# Reading side-chain swaps in a minibinder against a HigA2-like protein

The binder covers a largely helical face of its target, where lysines and arginines mingle with hydrophobic side chains, and extends over a neighboring loop. The target is a HigA2-like helix-turn-helix domain-containing protein from Bdellovibrionales, possibly just one domain of it.

Target sequence: MRKNTKYSSITAHNSEEIAVALGIASEVDRAFIKYKVKLSSMAVRAISNSNLTVKEIVVKSGVARSKVSAIKNGALAGISCDLFIKVITATGAKLSFKMAA

Starting minibinder, 92 residues: GKLPELKLLPLEEYEKMSPEEFLKVVKELTDFLVEAAEKAYGEMSEEEKEKRRKIYYKNFLEAARMGGPEAAIDYIKEQYGALKEQFDKNNQ

In silico complex, binder last:
């Protein structure tokens, strides 16, 4: 294991941050977060590919401006999956879903 | 300019890290994403960069808590991919 690659010598400032890095997650939670990570990046891409302003997305999606702005900036925490879907749809992008075997 | 390149270790190396080591990685990857975002979207004020830094950092921690180092690494791969697409559009 390489302990001295490019990492800075920054000491963690609270135990919560350390505990999170140890993260023990259920199979369901691991699957859920993977889907959410993907939805977040898809929303960022949809916004970037659109000709729409944040204000126009707010009007079309019905999602609060603060949430639309956060989504544009790559937010994950505090954003429910339904908000990602609404924003993506408002940009005109088309989502499809497939269930793997 | 030029978009900084994302360089990652194999996933198993991150999974071997102590919590302290991984938190240092998270902080460095957060700063990397802010730099990449500035290159992709144009110059940002220090306030704009700090806002993005806080968002990315919290998201890395949420992903790691929910799905371990793998989910945190997936997060940066996805976000960087989106930033690279934006950067490529701005430089065609």
């Amino acid at each position: 294991m390489r302990k001295n690659t490019k990492y800075s010598s920054i000491t963690a400032h609270n135990s919560e941050e350390i505990a999170v890095a140890l993260g023990i997650a259920s199979e369901v939670d691991r699957a859920f977060i993977k889907y959410k990570v993907k939805l977040s990046s898809m929303a960022v891409r949809a916004i970037s590919n659109s000709n729409l302003t944040v204000k126009e997305i707010v009007v079309k999606s019905g999602v609060a401006r603060s949430k639309v702005s956060a989504i544009k900036n790559g937010a994950l925490a505090g954003i429910s999956c339904d908000l990602f879907i609404k924003v993506i749809t408002a940009t005109g992008a088309k989502l499809s879903f497939k269930m793997a075997a | 300019g030029k978009l900084p390149e994302l360089k990652l270790l194999p996933l198993e190396e991150y999974e071997k890290m102590s919590p302290e080591e991984f938190l240092k990685v998270v902080k460095e990857l957060t700063d990397f994403l802010v730099e990449a975002a500035e290159k992709a979207y144009g110059e940002m004020s220090e306030e704009e960069k700090e806002k993005r830094r806080k968002i990315y950092y919290k998201n890395f921690l949420e992903a790691a808590r929910m799905g371990g180092p793998e989910a945190a690494i997936d997060y940066i791969k996805e976000q960087y991919g989106a930033l690279k697409e934006q950067f490529d559009k701005n430089n065609q």

Every structure here comes from a model, and every effect on binding is computed from those structures rather than measured. Each design is made from and compared with the parent, the best design so far. Swaps are always in the binder, and target residues are marked as such.

## Design 1

What happens when V25Y and E28Q in helix 2 join A82E in helix 4?

Prediction: The combination is computed to be unfavorable. In the parent, only Ala82 of the three keeps steady contact, packing against target Val44 and Arg45. Glutamate may be too large or polar for that spot, but the design has no reliable placement on the target to test this idea.

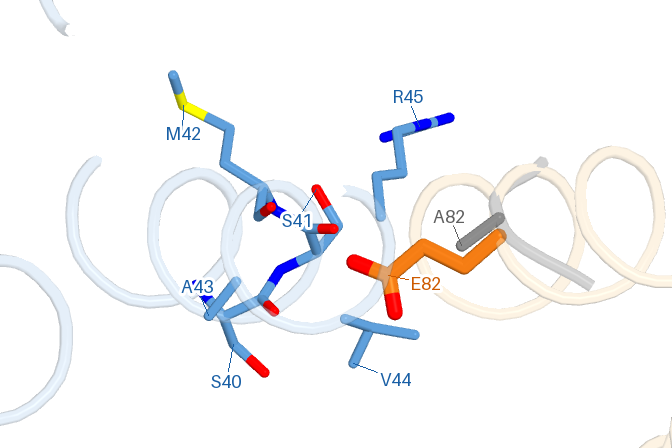
A82E, overlaid on the parent's pose near target Val44 and Arg45, with the old side chain gray, the new one orange and target residues blue. Dashes in these pictures mark polar contacts in a single prediction; only those that persist from model to model count as bonds in the text.

## Design 2

How does the binder fare with L61M, A71F and E78Y?

Prediction: It is a much poorer predicted binder, with an uncertain binding geometry. Leu61 and Ala71 only graze the target. Glu78, however, forms salt bridges to target Lys38 and Arg45, hydrogen-bonds to Ser41 and packs against Val37. Tyrosine lacks the negative charge that suits this basic patch, a plausible contributor.

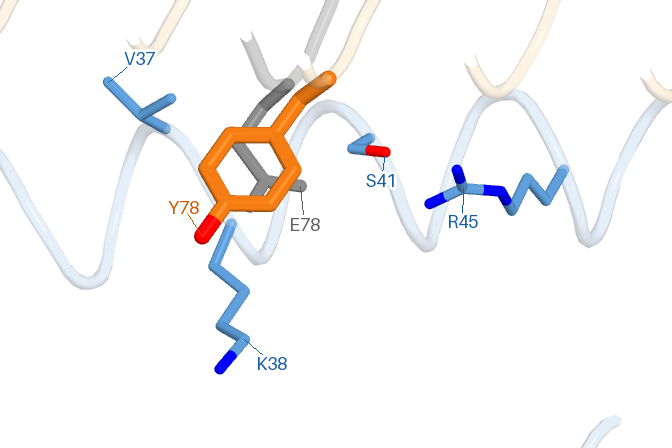
E78Y among target Val37, Lys38, Ser41 and Arg45.

## Design 3

What is the effect of Y41F, Y57K and A82G?

Prediction: These swaps are predicted to be severely damaging. Phenylalanine lacks the hydroxyl of Tyr41, which hydrogen-bonds to target Ser48. Glycine removes the Ala82 methyl beside target Val44 and may loosen helix 4. Tyr57 has no regular partner on the target. With no dependable model of the complex, the causes remain open.

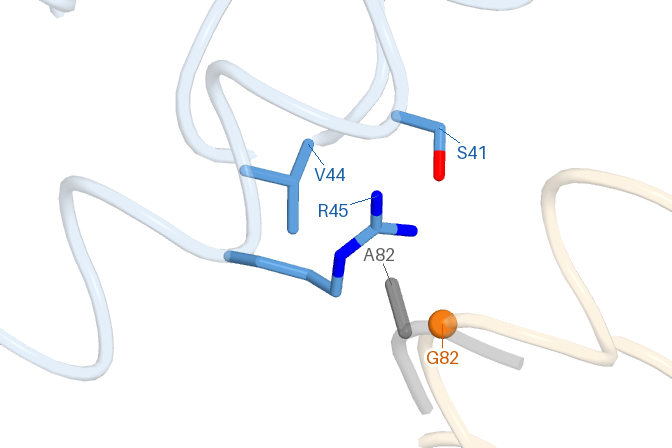
A82G beside target Ser41, Val44 and Arg45.

## Design 4

Where do E13D, I55V and E78I leave the binder?

Prediction: The set is computed to be strongly unfavorable, and its pose is unresolved. Glu13 makes no lasting contact, whereas Ile55 rests on target Asn73 and Ala75, which the shorter valine may reach less well. Isoleucine at 78 could offer packing, but neither salt bridges nor a side-chain hydrogen bond.

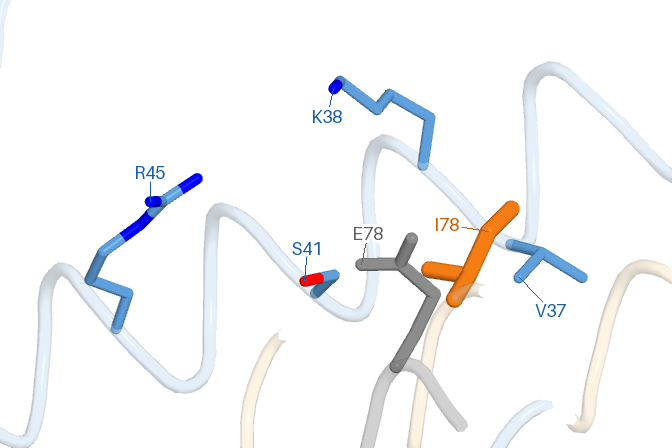
E78I with target Val37, Lys38, Ser41 and Arg45.

## Design 5

How do E13Q, E28H and E70D compare with the parent?

Prediction: They are predicted to be tolerated, leaving the design about level, so the parent stays. Positions 13 and 28 lack steady contacts before and after. Glu70 bridges target Arg30 and Lys34, while the shorter Asp70 keeps only Lys34. Binder Leu23 also loses its packing on target Ile18. Both lost contacts appear dispensable here.

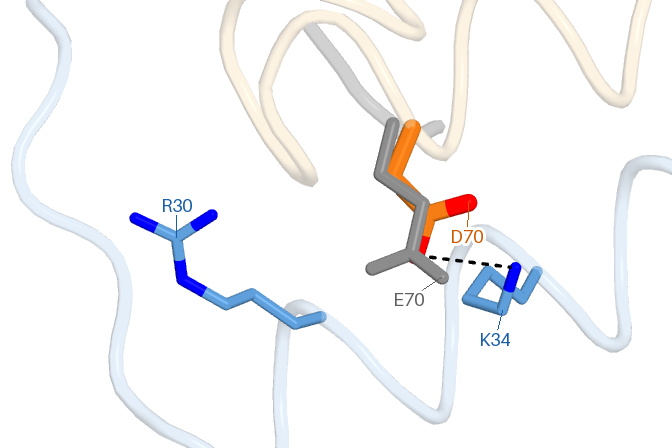
E70D near target Arg30 and Lys34.

## Design 6

What follows from V25L, G67Q and G81S?

Prediction: The result is a far poorer predicted binder that cannot be placed with confidence. Val25 has no steady target contact, and Gly81 just brushes target Arg45. Gly67, at the end of helix 3, hydrogen-bonds through its backbone to target Arg30. Glycine permits backbone angles that other residues resist, so glutamine may disturb this turn.

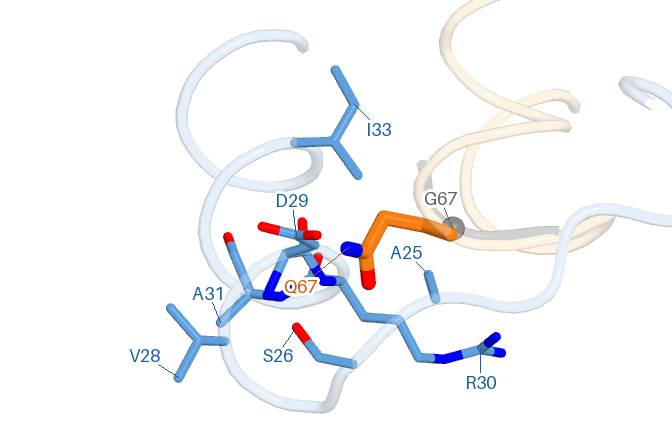
G67Q, overlaid on the parent's pose near target Asp29, Arg30 and Ile33.

## Design 7

What do E62G, R65K and G67A, all in helix 3, do together?

Prediction: They are computed to be unfavorable, and the modelled arrangement is unreliable. Glycine gives up the side chain with which Glu62 pairs with target Lys36 and packs on Ala77. Arg65 only skims target Ile24 and Ala25. Alanine at 67, like glutamine, may strain the turn.

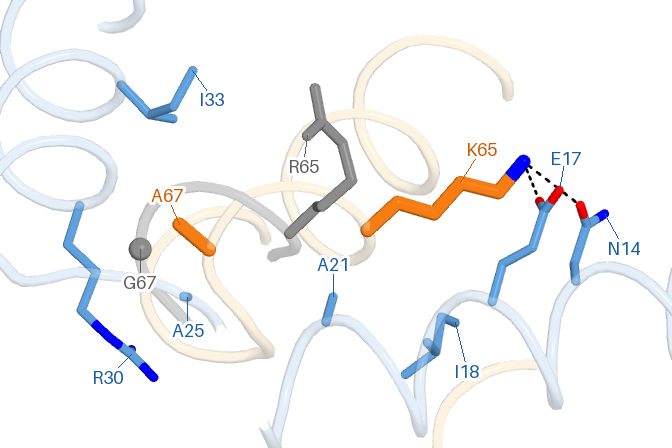
R65K and G67A near target Ala21, Ala25, Arg30 and Ile33.

## Design 8

How does a design carrying R52H, A82G and K89Y compare?

Prediction: It is a poorer predicted binder. In the parent, Arg52 hydrogen-bonds to target Asn73, Ala82 packs on Val44 and Arg45, and Lys89 hydrogen-bonds to Asn49 and the Ser48 backbone. Rings may not reproduce the reach of those long, flexible donors, though the new contacts are too uncertain to read.

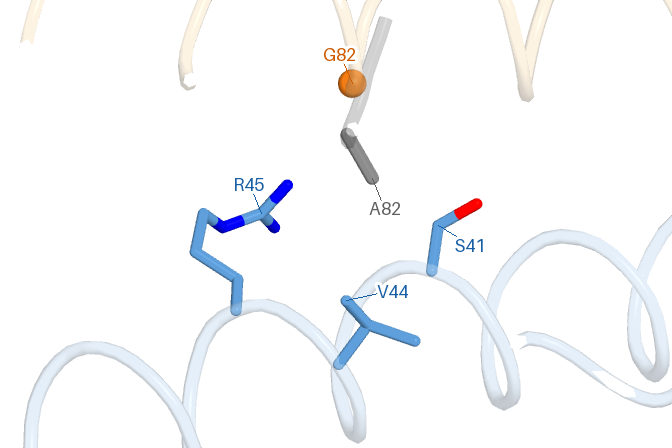
A82G next to target Ser41, Val44 and Arg45.

## Design 9

What comes of pairing M66L with G81K?

Prediction: The pair is predicted to be highly damaging, leaving no trustworthy pose. Met66 lies against target Asp29, Phe32 and Ile33, and branched leucine may fit there less well than flexible methionine. Lysine at 81 also adds bulk and positive charge near target Arg45. Either could contribute.

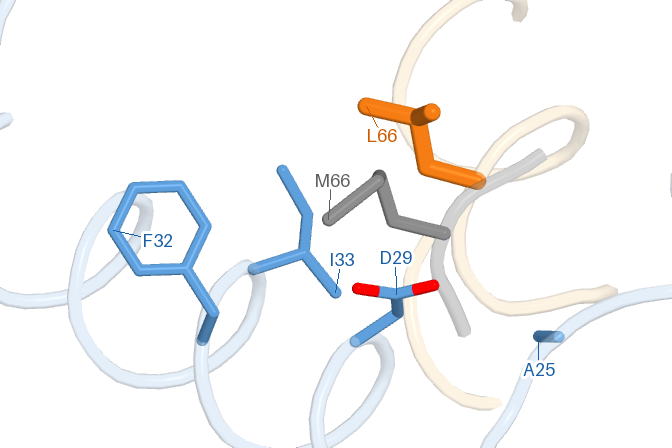
M66L against target Asp29, Phe32 and Ile33.

## Design 10

How do M66A and E78R affect the design?

Prediction: They are computed to be very unfavorable, with no clear docking arrangement. Alanine removes most of the side chain that covers target Phe32 and Ile33. Arginine reverses the charge facing target Lys38 and Arg45, probably turning attraction into repulsion.

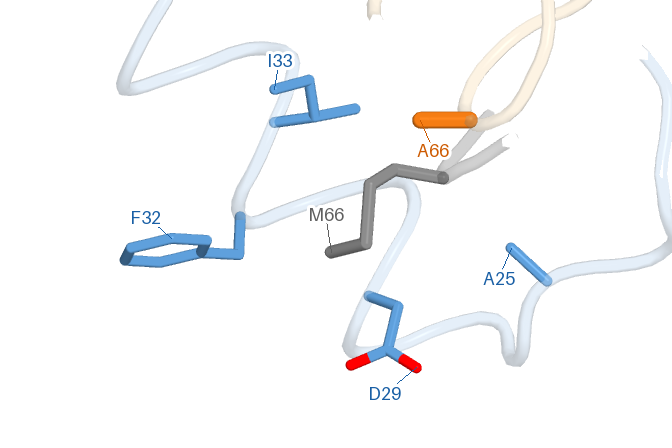
M66A beside target Asp29, Phe32 and Ile33.

## Design 11

What happens with E62I and E78Q?

Prediction: This is a much poorer predicted binder whose position on the target is unsettled. Both swaps remove acids, the partners of target Lys36 and of target Lys38 and Arg45. Glutamine keeps roughly the shape of Glu78, hinting that charge matters, but E62I prevents a clean test.

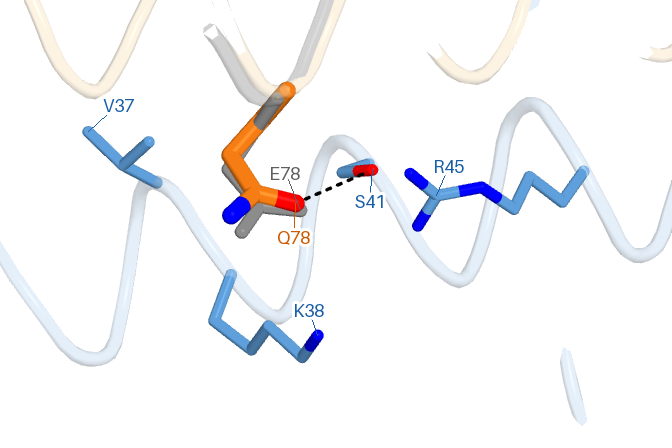
E78Q facing target Val37, Lys38, Ser41 and Arg45.

## Design 12

What is the effect of M44F, in a loop, with E48Q in helix 3?

Prediction: The pair is predicted to be advantageous, and this design becomes the parent. Neither position touches the target consistently, before or after, so contacts do not explain the gain. An indirect effect on the binder's own fold is possible.

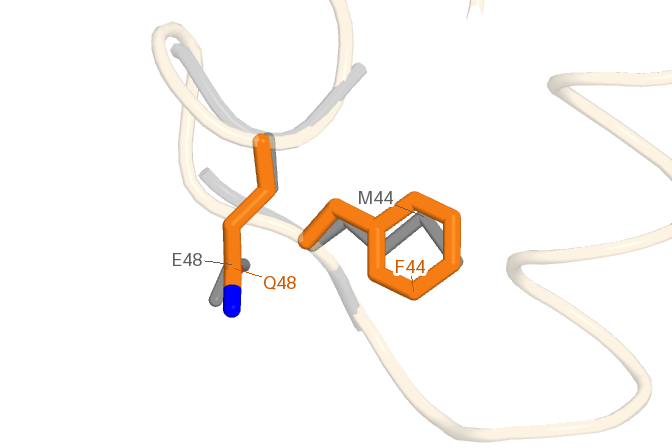
M44F and E48Q, with no target residue close enough to be drawn.

## Design 13

How does the new parent respond to K58G and A71L?

Prediction: The swaps are computed to be strongly unfavorable, and no convincing pose emerges. Lys58 packs against target Ala77, and glycine removes that side chain while potentially weakening helix 3. Ala71 lightly touches target Ile33 and Val37, where leucine, like phenylalanine earlier, may lack room.

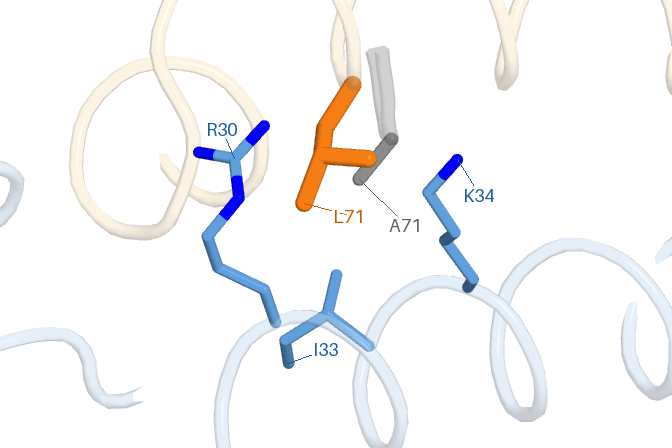
A71L near target Arg30, Ile33 and Lys34.

## Design 14

What do two asparagines, R52N and Y57N, bring to helix 3?

Prediction: They are predicted to be damaging. Arg52 packs against and hydrogen-bonds to target Asn73, but the shorter Asn52 holds no steady contact. Position 57 has none in either form. The lost reach is a reasonable explanation, although replacing Tyr57 could also affect the binder's fold.

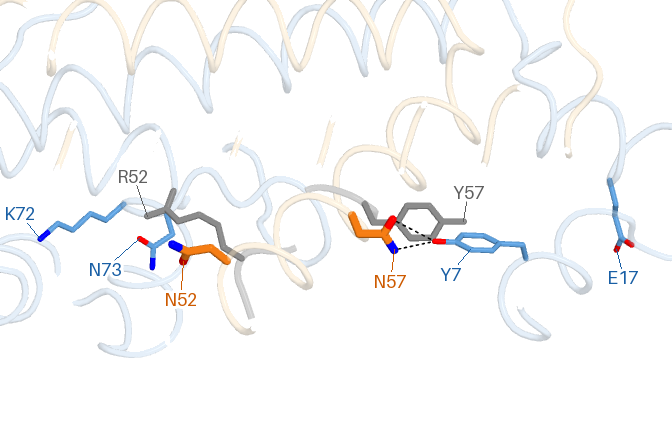
R52N and Y57N, shown with target Tyr7, Glu17, Lys72 and Asn73.

## Design 15

How does the binder fare with I55T, E62V and M66K?

Prediction: It becomes a far poorer predicted binder, without a well-defined complex. Threonine offers less hydrophobic surface to target Asn73 and Ala75, valine cannot form a salt bridge to target Lys36, and lysine brings a charge toward target Phe32 and Ile33. Their separate costs are unknown.

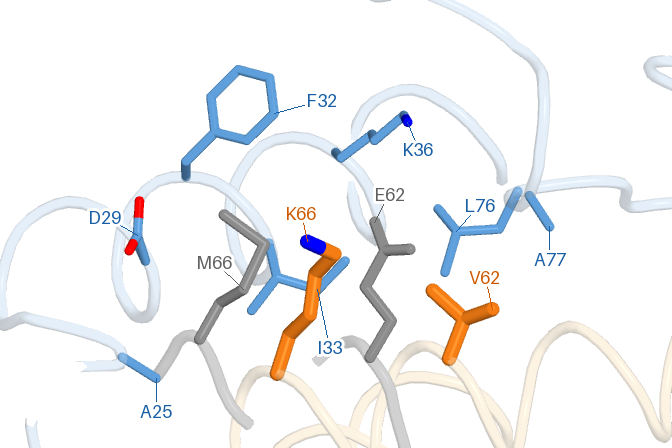
M66K and E62V near target Phe32, Ile33, Lys36 and Ala77.

## Design 16

What follows from E70L, E78Q and E85V in helix 4?

Prediction: The trio is predicted to be severely damaging, and its pose is doubtful. In this parent Glu70 only grazes target Lys34, but Glu78 bridges target Lys38 and Arg45, and Glu85 also pairs with Arg45. Removing three acids probably spoils the charge match with this basic surface.

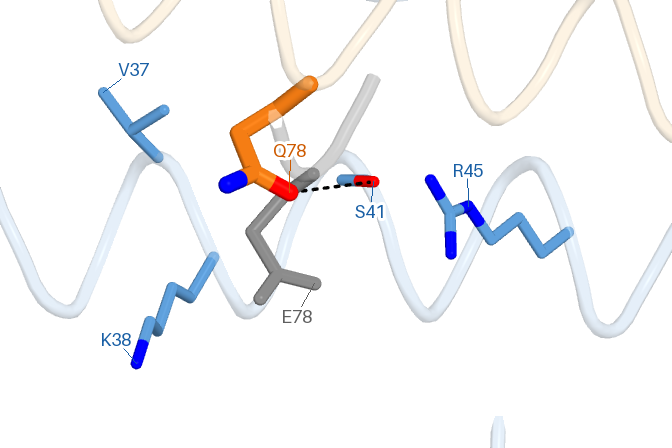
E78Q beside target Val37, Lys38, Ser41 and Arg45.

## Design 17

What is the outcome of A64V, A71L and E78A?

Prediction: The combination is computed to be highly unfavorable, with no secure placement. Ala64 has no steady target contact. Leucine at 71 may crowd target Ile33 and Val37, while alanine at 78 cannot make the parent's polar links to target Lys38, Ser41 and Arg45.

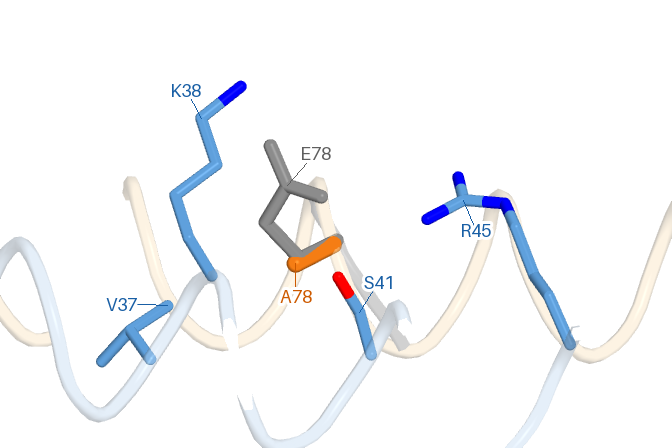
E78A, overlaid on the parent's pose with target Val37, Lys38, Ser41 and Arg45.

## Design 18

How do K58D, N59S and I76V compare with the parent?

Prediction: This is a much better predicted binder, and it replaces the parent. Asn59 hydrogen-bonds to the target backbone at Gly74, Leu76 and Ala77. Ser59 keeps the last two bonds and the packing on Leu76, but loses the packing on Ala75. Asp58 only brushes target Ala77, where Lys58 packs, and binder position 76 stays out of steady contact.

Elsewhere, binder Lys51 gains a hydrogen bond to target Ser69, binder Ile55 gains packing on target Ala70, and binder Glu62 on target Leu76. Smaller side chains may let helix 3 settle against the target, but no single swap can be credited.

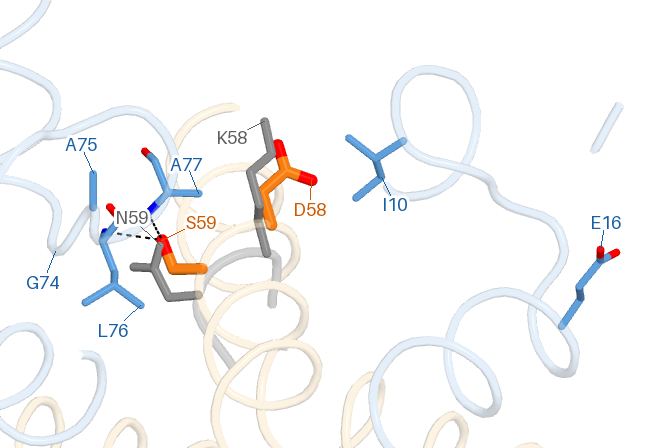
N59S and K58D beside target Gly74, Ala75, Leu76 and Ala77.

## What the predictions favor

Design 18 is the best overall, a far better predicted binder than the start, with a confidently modelled interface. It carries M44F, E48Q, K58D, N59S and I76V.

Final sequence: GKLPELKLLPLEEYEKMSPEEFLKVVKELTDFLVEAAEKAYGEFSEEQKEKRRKIYYDSFLEAARMGGPEAAIDYVKEQYGALKEQFDKNNQ

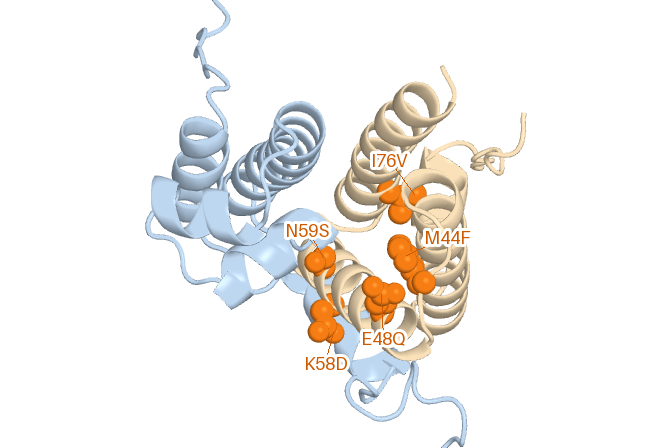
The final complex, with the target pale blue, the binder pale orange and side chains that differ from the start as orange spheres.

Because swaps always come in groups, preferences at single positions are inferences. The predictions favor acids opposite the target's basic residues: Glu78 for Lys38 and Arg45, Glu85 for Arg45, and Glu62 for Lys36. Every design replacing Glu78 is a much poorer predicted binder. Position 70, facing target Lys34, accepts aspartate as well as glutamate.

For packing, they favor flexible, hydrophobic Met66 against target Phe32 and Ile33, Ile55 against target Asn73 and Ala75, and small alanines at 71 and 82. The target loop suits a small hydrogen-bond donor at 59, with serine accompanied by Asp58 and Val76, while long Arg52 reaches target Asn73. Binder Tyr75, Gln79 and Gln86 also make contacts, but their replacement is untested.

On this evidence, the changes to avoid are neutralizing or reversing the interface acids, shortening Arg52 or Ile55, replacing Met66, enlarging Ala71, swapping Ala82 for glycine or glutamate, and adding side chains at Gly67 or Gly81.